# Binding a greasy groove with charged edges: a design review for a PIN domain

A binder for this site has to solve two problems at once. Most of the surface is apolar, so it rewards side chains that shed water and bury themselves. Charged residues are scattered through and around that surface, and each one can hold a partner or repel a badly placed group. The useful question at every position is which of the two the binder faces.

The target is a PIN domain-containing protein from Chamaesiphon, and the binder is a 90-residue minibinder. Every structure here is a model, and every effect on binding is a prediction from scoring modelled interfaces, not a laboratory measurement.

Target sequence: MKILIDAQCFLWWFVEPDRLSAPTIAAISDETNSIWFSVASVCELTIKVSLGTLSLPEPIDSYLASRMKKLRAQFLDIRADQVLKLAMLPLDRFDLILLTQARVEGMTLVTANPDLADRDVEILLNESDEGNTQRMSVSQRARSELASSKSLNR

Starting design: GKEELEELIKEVRSMFNLLAKRLEKKDAEKHAKDFDKIRDKYREKVAKVKNPKQFRKVLQAFLEDMLRFLQRVLAVLMKKEGFEIKVDNN

Backbone model:
Amino acid sequence: MKILIDAQCFLWWFVEPDRLSAPTIAAISDETNSIWFSVASVCELTIKVSLGTLSLPEPIDSYLASRMKKLRAQFLDIRADQVLKLAMLPLDRFDLILLTQARVEGMTLVTANPDLADRDVEILLNESDEGNTQRMSVSQRARSELASSKSLNR
Amino acid sequence: GKEELEELIKEVRSMFNLLAKRLEKKDAEKHAKDFDKIRDKYREKVAKVKNPKQFRKVLQAFLEDMLRFLQRVLAVLMKKEGFEIKVDNN
Repeated sequence: MKILIDAQCFLWWFVEPDRLSAPTIAAISDETNSIWFSVASVCELTIKVSLGTLSLPEPIDSYLASRMKKLRAQFLDIRADQVLKLAMLPLDRFDLILLTQARVEGMTLVTANPDLADRDVEILLNESDEGNTQRMSVSQRARSELASSKSLNR
Repeated sequence: GKEELEELIKEVRSMFNLLAKRLEKKDAEKHAKDFDKIRDKYREKVAKVKNPKQFRKVLQAFLEDMLRFLQRVLAVLMKKEGFEIKVDNN
């Protein structure tokens, strides 16, 4: 199958693989699956590095090149038909772009964000038994702190 | 309204500046001019907005143009590493 992985699962694969669930590891490890990483997720990483909320061990172009090669992943480009509504871009809106891309491209979205739901998208939620009561990703914590209104995610 | 556009401009500029450190000088200068053109285009459009529905349309178009802009910059960066990112032909 084609899987679209979010920025948090991408980072955890290389830095904190113990945060990934067995189903997530199985999906990424299965060589019959094609792995996709969105340009939207690259933008998410880039803004977080520029704001100082994320630190990478090397410049972002070198980081991406080496990790994308190790995953045998492909970049998923953003197209106009994937952006259908006005979206204001607080940092946490990248997840909405990923949902739309997965729907349009027929991909399974692999995500650490438990707030994502869509009837038309197959979602593989990365859940950790060790963190189920206090489970918040860095992305979710940052989104929660930056957003002043109720989440638009359902 | 206008304050929201300016916040988004600042965010995209920060992203561009981080990427531009990795570009050759000529590419960085070219894309900086492209950023300025998009920024000025949407500042002008927002100044003419008369209601919230028009503002939302302008903001959506801004986000689309800025995402495509960043994708063009990333395409230049990642081509050197053997990756292809598809960009619009316009």

On the target, V39, V42, C43, I47, I78, L86, M88, F94 and I97 supply much of the apolar surface, while D61, K69, D77 and R93 supply charge. The binder answers with helix 1, helix 3 and the loop that follows helix 3. Each candidate below is built on the running best, meaning the best design so far, which at first is the starting design.

## Helix 1 and the target's D61 edge

The first candidate carries one edit, R to V at position 22 on helix 1. It is predicted to diminish binding greatly, so the running best stays. In the running best, R22 lies against the target's P59 and D61 and forms a salt bridge with D61. The model settles on no reliable placement for V22, so its contacts are unknown. A likely reason for the drop is that V has no charge to offer D61.

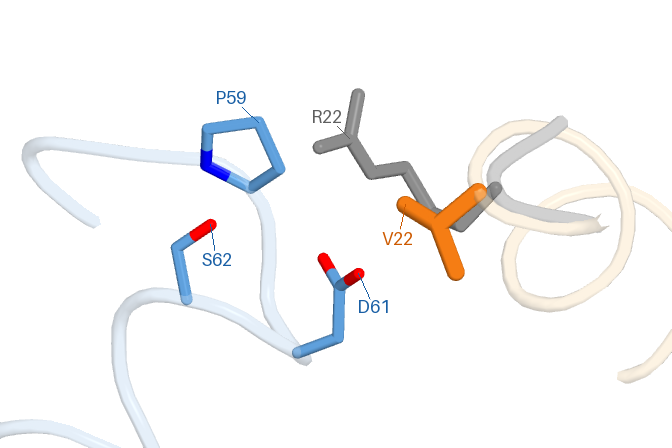
R22V, with the old side chain gray, the new one orange and target residues P59, D61 and S62 blue. Dashes in these pictures mark polar contacts in a single prediction; the discussion ignores those that don't recur across predictions.

The next candidate combines E to W at position 4, L to A at position 18 and Q to W at position 60. It is expected to be a weaker binder, and the running best is kept. A18 only grazes T46 and S50, where L18 had covered V49, S50 and I60. W60 rests on M88, giving up K85, L86 and a side-chain hydrogen bond to the backbone of L84. W4 finds no lasting target contact, and L8 loses L89. New contacts appear too, including a salt bridge from the binder's K80 to D61. The smaller A18 probably buries less apolar surface, but the three edits cannot be separated.

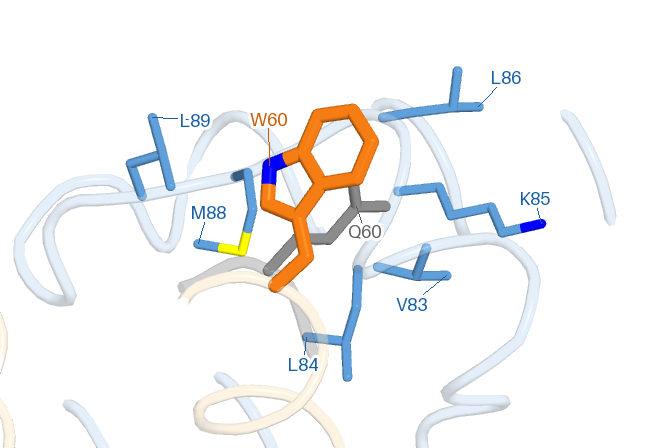
Q60W beside target residues V83, L84, K85, L86, M88 and L89.

## Helix 3 and the loop that follows it

Here the edits are L to T at position 67, L to F at position 77 and I to N at position 85. Computed binding goes down sharply, and the running best does not change. L67 had been against I78, L77 had only brushed D61, and I85 had covered V39 and F75. None of the replacements can be placed with confidence. T and N are more polar than the residues they replace, which may suit these apolar neighbors poorly, though the trio hides each edit's share.

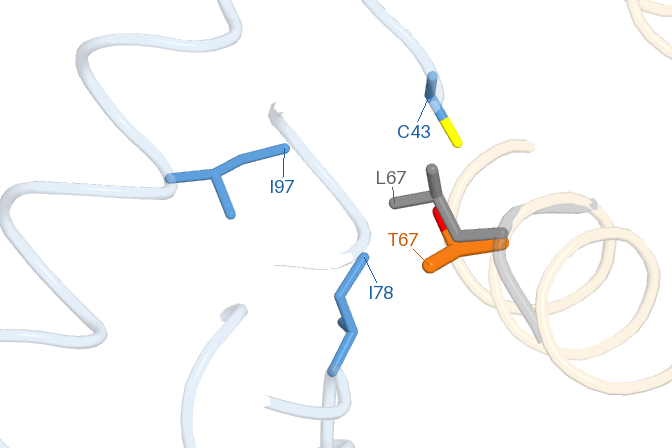
L67T laid onto the earlier pose, near target residues C43, I78 and I97.

A single edit follows near the end of helix 3, E to I at position 81. The candidate is expected to hurt binding badly and is set aside. E81 rests against A65 in the running best, and the model is unsure where I81 goes. I lacks the charged end of E, which may matter at an edge where D61 and K69 are close by. The one listed contact does not account for so large a loss.

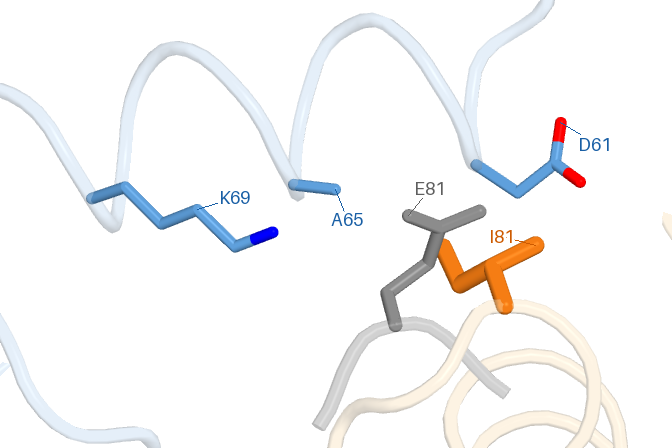
E81I laid onto the earlier pose, near target residues D61, A65 and K69.

## Position 11 and the apolar patch around F75

At position 11 on helix 1, E becomes K. This is predicted to diminish binding by a wide margin, and the running best remains. E11 had only light contact with I47 and L89. K11 gains a salt bridge with D92, but the whole pose moves: M15 leaves C43 and T46 for L91 and F94, L18 reaches I47, and L8 loses L89. The new charge pair seems not to repay the shift that comes with it.

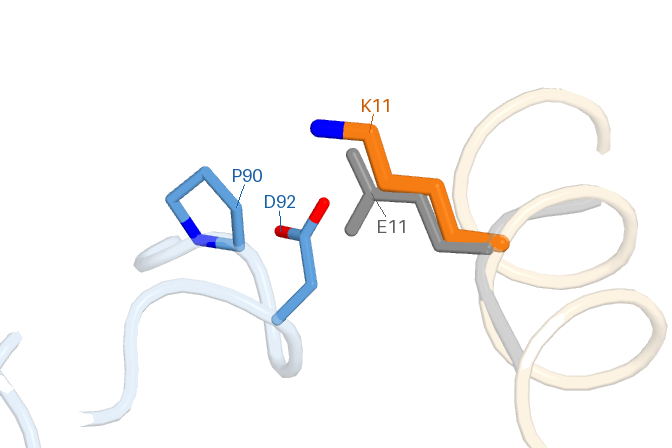
E11K, with the old binder laid onto the new pose, near target residues P90 and D92.

The next edit is M to Q at position 78 on helix 3. Computed binding goes down by a large amount, leaving the running best in place. M78 fills a pocket lined by L64, A65 and F75, with D61 alongside. No dependable position emerges for Q78. Its polar end is probably costly to bury among these mostly apolar side chains.

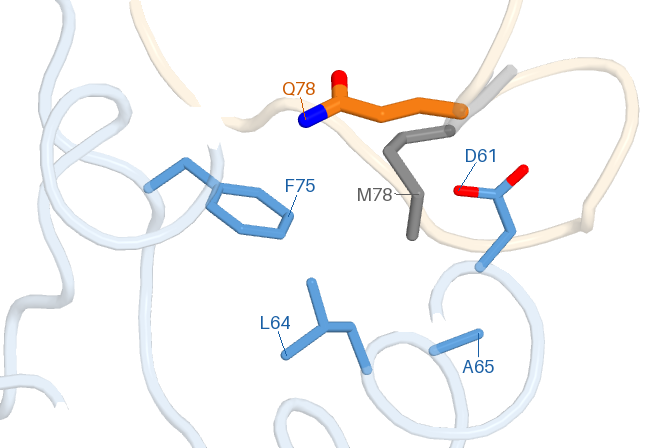
M78Q beside target residues D61, L64, A65 and F75.

Position 11 is edited again, this time from E to V. The candidate is expected to be a far weaker binder, and it is not carried forward. E11 touches I47 and L89 only lightly, and V11 has no trustworthy pose. V might look suited to those apolar neighbors, yet the prediction disagrees. The loss of negative charge may be part of the reason, but the contacts do not show it.

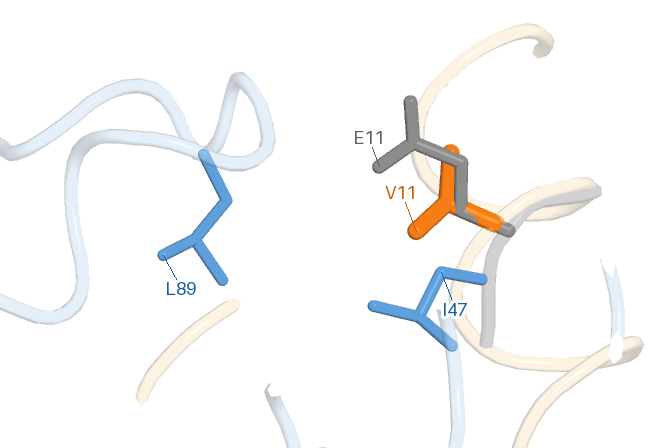
E11V laid onto the earlier pose, near target residues I47 and L89.

## The C-terminal loop

In the loop after helix 3, K becomes V at position 86. This edit is expected to hurt binding severely, so the running best holds. K86 sits against D77, and the model cannot say with any certainty where V86 would lie. V cannot offer a positive charge to that acidic residue, which is a plausible reason for the fall.

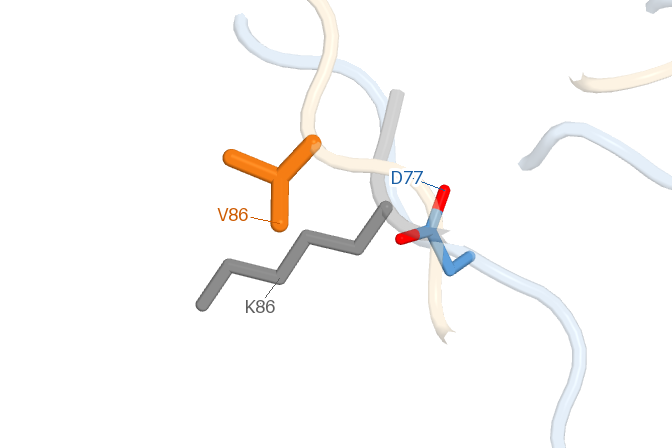
K86V beside target residue D77.

Three edits come next: M to F at position 15, E to R at position 81 and F to Y at position 83. Together they are predicted to diminish binding greatly, and the running best is unchanged. M15 had covered C43, T46 and I47, E81 had met A65, and F83 had covered A65, M68, K69 and F75. All three new side chains lack a reliable placement. Y adds a polar hydroxyl to a largely apolar contact, which may not help, but no edit can be singled out.

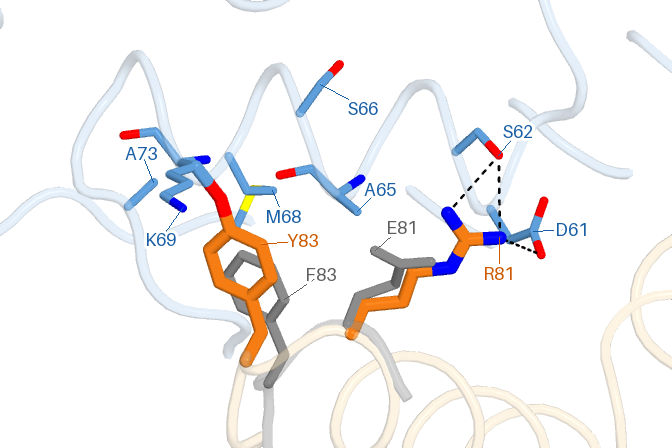
F83Y and E81R beside target residues D61, S62, A65, S66, M68, K69 and A73.

## Helix 1 away from the contact surface

V becomes F at position 12 on helix 1. This is predicted to boost binding, and the candidate becomes the running best. Neither V12 nor F12 has a steady contact with the target. Elsewhere, L8 and L63 lose L89, and Q60 loses K85. The listed contacts therefore do not explain the gain. An effect within the binder itself is possible but not shown.

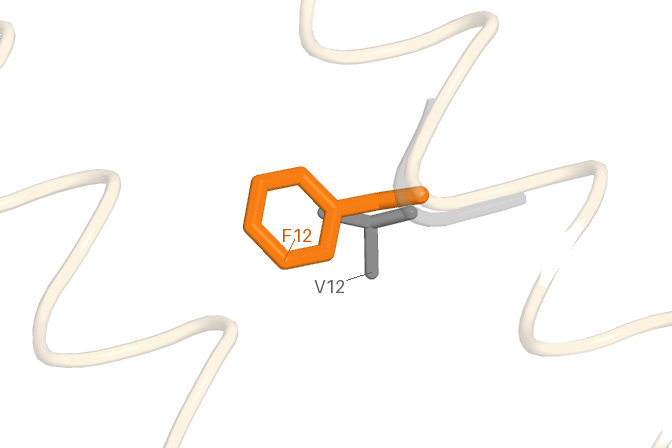
V12F, with no target residue close enough to be drawn.

With F12 in place, the next candidate takes E to R at position 11, L to M at position 59 and L to F at position 70. It is expected to be a much weaker binder, and the running best stays put. E11 lightly touches I47, L59 has no steady target contact, and L70 rests against C43. The model commits to no position for any replacement. R11 would bring positive charge near the target's R93, a possible source of repulsion, though the other two edits may contribute.

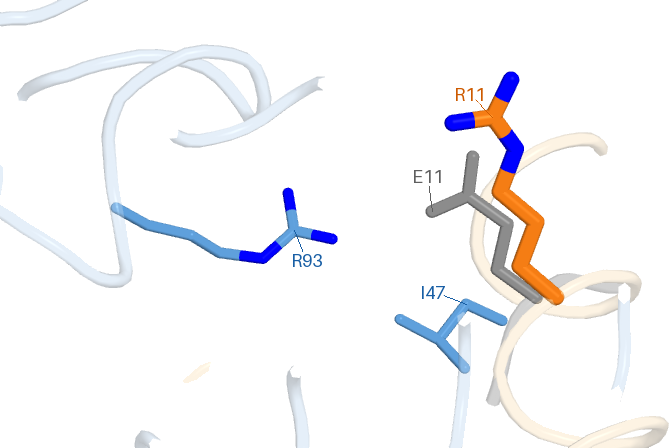
E11R laid onto the earlier pose, near target residues I47 and R93.

## Helix 3 against V83, R93 and I97

The edit here is E to I at position 64, on helix 3. Computed binding goes up, and this candidate is the new running best. E64 had rested against V83, while I64 covers both V83 and L86. Nearby, L63 now meets I97 and R68 meets I78. An apolar side chain probably suits V83 and L86 better than a charged one, and this edit was made alone.

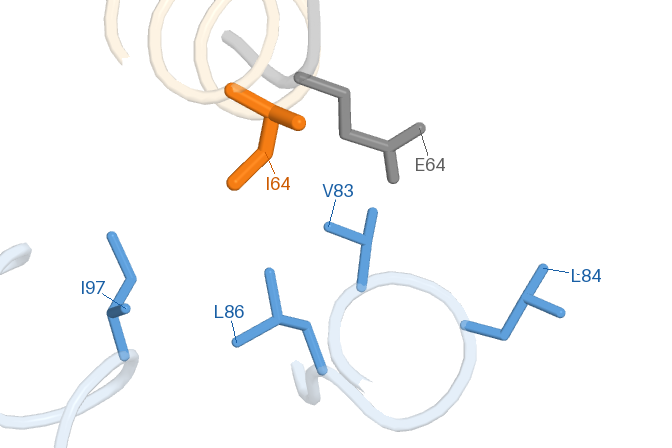
E64I beside target residues V83, L84, L86 and I97.

The next candidate pairs R to Q at position 56 and L to F at position 63, both on helix 3, with F to L at position 83 in the loop. It is expected to be a stronger binder and replaces the running best. F63 keeps R93 and I97 and adds F94. L83 keeps A65, K69 and F75 but gives up M68, and Q56 merely skims M88. The side chain of R68 gains a hydrogen bond to the backbone of I78, and L77 meets D61. Against this, E11 loses a salt bridge with R93, and S14 and M15 lose hydrogen bonds to S50. Added aromatic contact at F94 may help, but the credit belongs to the set.

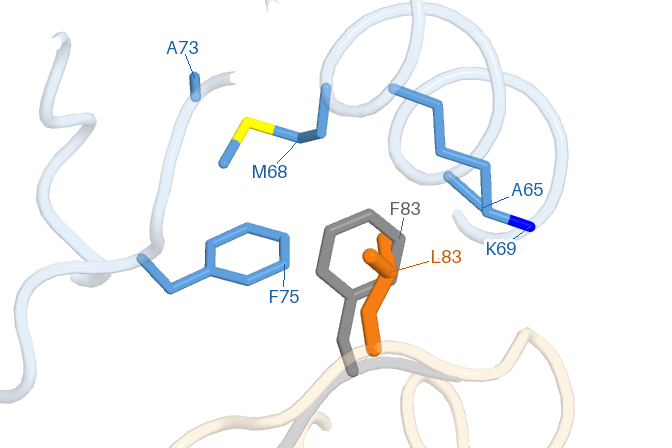
F83L beside target residues A65, M68, K69, A73 and F75.

## Both helices around C43, S50 and D77

M becomes Q at position 15 on helix 1. Computed binding is essentially level, so the running best is retained. Q15 touches the same three residues as M15: C43, T46 and I47. S14 gains a side-chain hydrogen bond to the backbone of S50, while E11 loses I47. Keeping the same neighbors plausibly explains why so little changes.

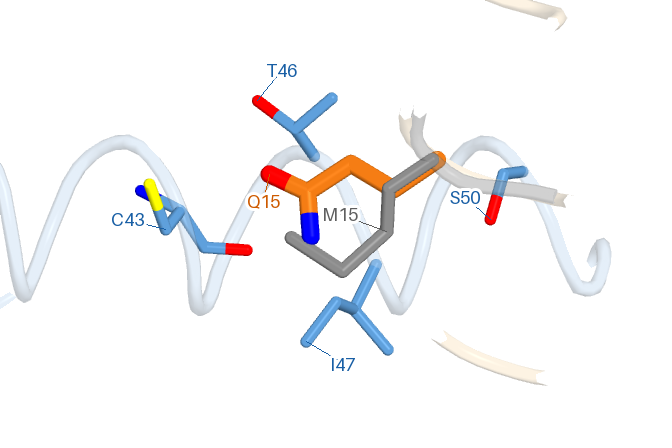
M15Q beside target residues C43, T46, I47 and S50.

The following candidate has S to P at position 14, F to V at position 63 and Q to W at position 71. It is predicted to diminish binding greatly and goes no further. The pose shifts. P14 only skims S50, where S14 had a hydrogen bond, and V63 trades R93, F94 and I97 for L89. W71 covers V39, V42 and F75, but loses D77, I78 and the hydrogen bond that Q71's side chain makes to the backbone of I78. R22 also leaves D61. W cannot replace Q's amide, a likely cost, although the three edits remain entangled.

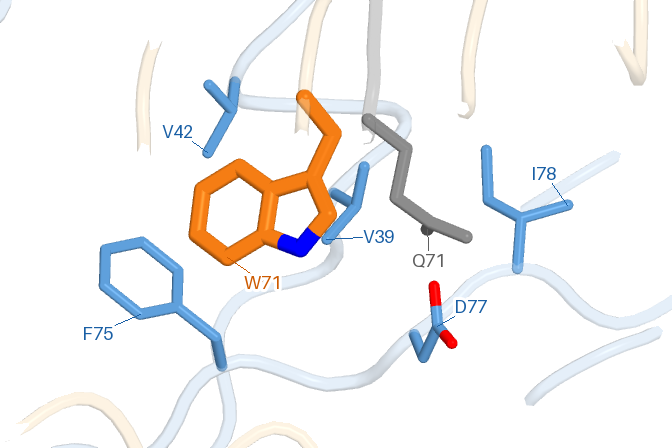
Q71W beside target residues V39, V42, F75, D77 and I78.

Q to R at position 71, L to E at position 77 and D to R at position 88 come next. This combination is expected to hurt binding badly, and the running best stands. Q71 covers V39, D77 and I78 and hydrogen-bonds to the backbone of I78; L77 lies against D61; D88's side chain hydrogen-bonds to the backbone of A80. No replacement has a pose to rely on. E77 would bring a negative charge toward D61, which is probably unfavorable, but the blame cannot be divided.

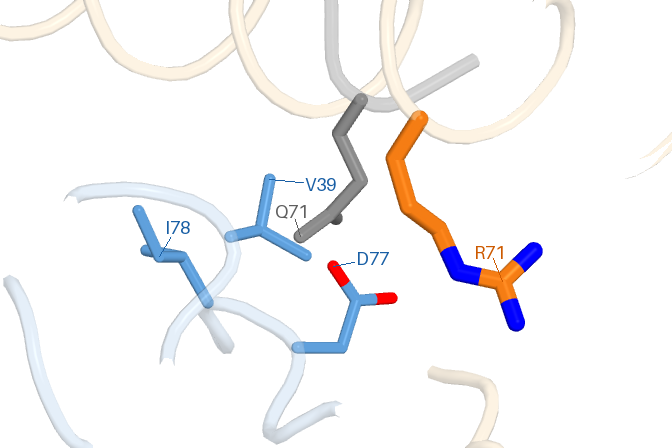
Q71R beside target residues V39, D77 and I78.

At position 81, E becomes Q. The expected effect on binding is negligible, and the running best is kept. Q81 still rests against A65, and its backbone still hydrogen-bonds to K69, just as E81's does. The edit removes a negative charge close to D61, but with the other contacts intact, that relief appears to count for little.

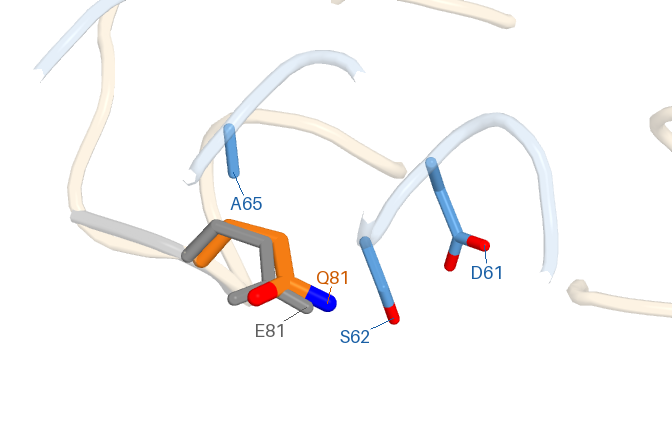
E81Q beside target residues D61, S62 and A65.

The next edit is L to P at position 19 on helix 1. The candidate is expected to be a weaker binder and is not adopted. L19 rests on T46, which P19 hardly reaches. E11 also loses I47, and S14 loses its hydrogen bond to S50. Proline fits poorly within a helix, which may explain why neighboring contacts suffer too.

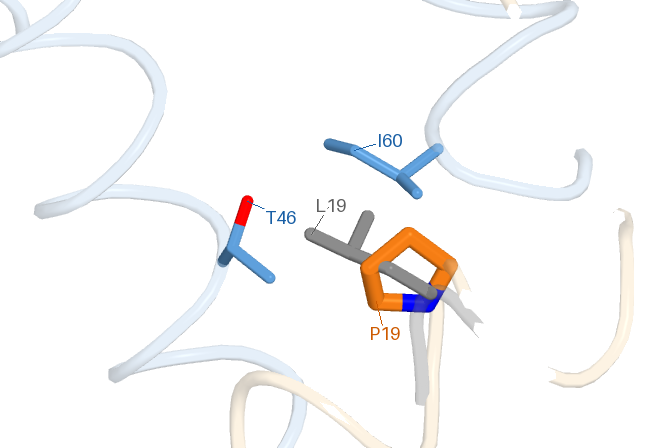
L19P beside target residues T46 and I60.

## The design that stands at the end

The overall best is the running best after the edits at positions 56, 63 and 83. It carries V12F, R56Q, L63F, E64I and F83L, and is predicted to bind far more strongly than the starting design.

Final design: GKEELEELIKEFRSMFNLLAKRLEKKDAEKHAKDFDKIRDKYREKVAKVKNPKQFQKVLQAFFIDMLRFLQRVLAVLMKKEGLEIKVDNN

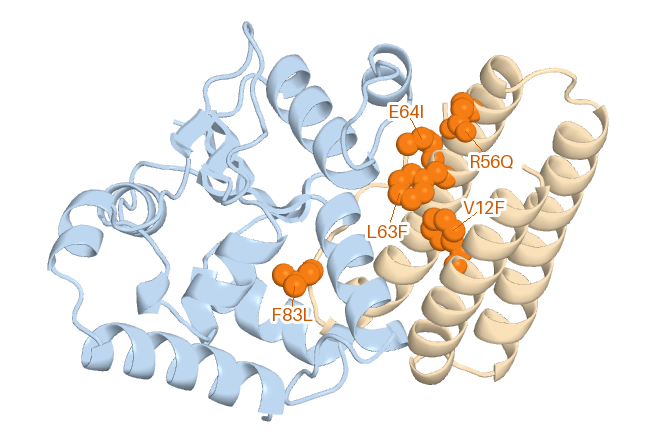
The whole final complex, with the target pale blue, the binder pale orange and the side chains that differ from the start shown as orange spheres.

## What this target wants from a binder

The predictions favor a broad apolar seam along helix 3. I64 against V83 and L86 has the clearest support, because E64I was tested alone. F63 against R93, F94 and I97 looks favorable, but it arrived with two other edits. L67, L70 and L74 continue the seam toward C43, I78 and V42. M78 should stay apolar beside F75, since Q there is predicted to cost a great deal. In the loop, L83 and I85 cover the same apolar region.

Charge and polarity matter at particular points. Keep R22 for D61. Keep K86 as well: V was costly there in the starting design, although the final model lists no K86 contact. Q71 and D88 each hold a backbone on the target, at I78 and A80, and are best kept, though their replacements were tested only in groups. Position 81 accepts E or Q, but not I.

On helix 1, keep E11. K and V each failed alone in the predictions, and R failed within a group, though no single contact explains why. Position 15 tolerates M or Q. L18 and L19 provide apolar contact, and proline at position 19 is best avoided. F12 is worth keeping even though its benefit is unexplained.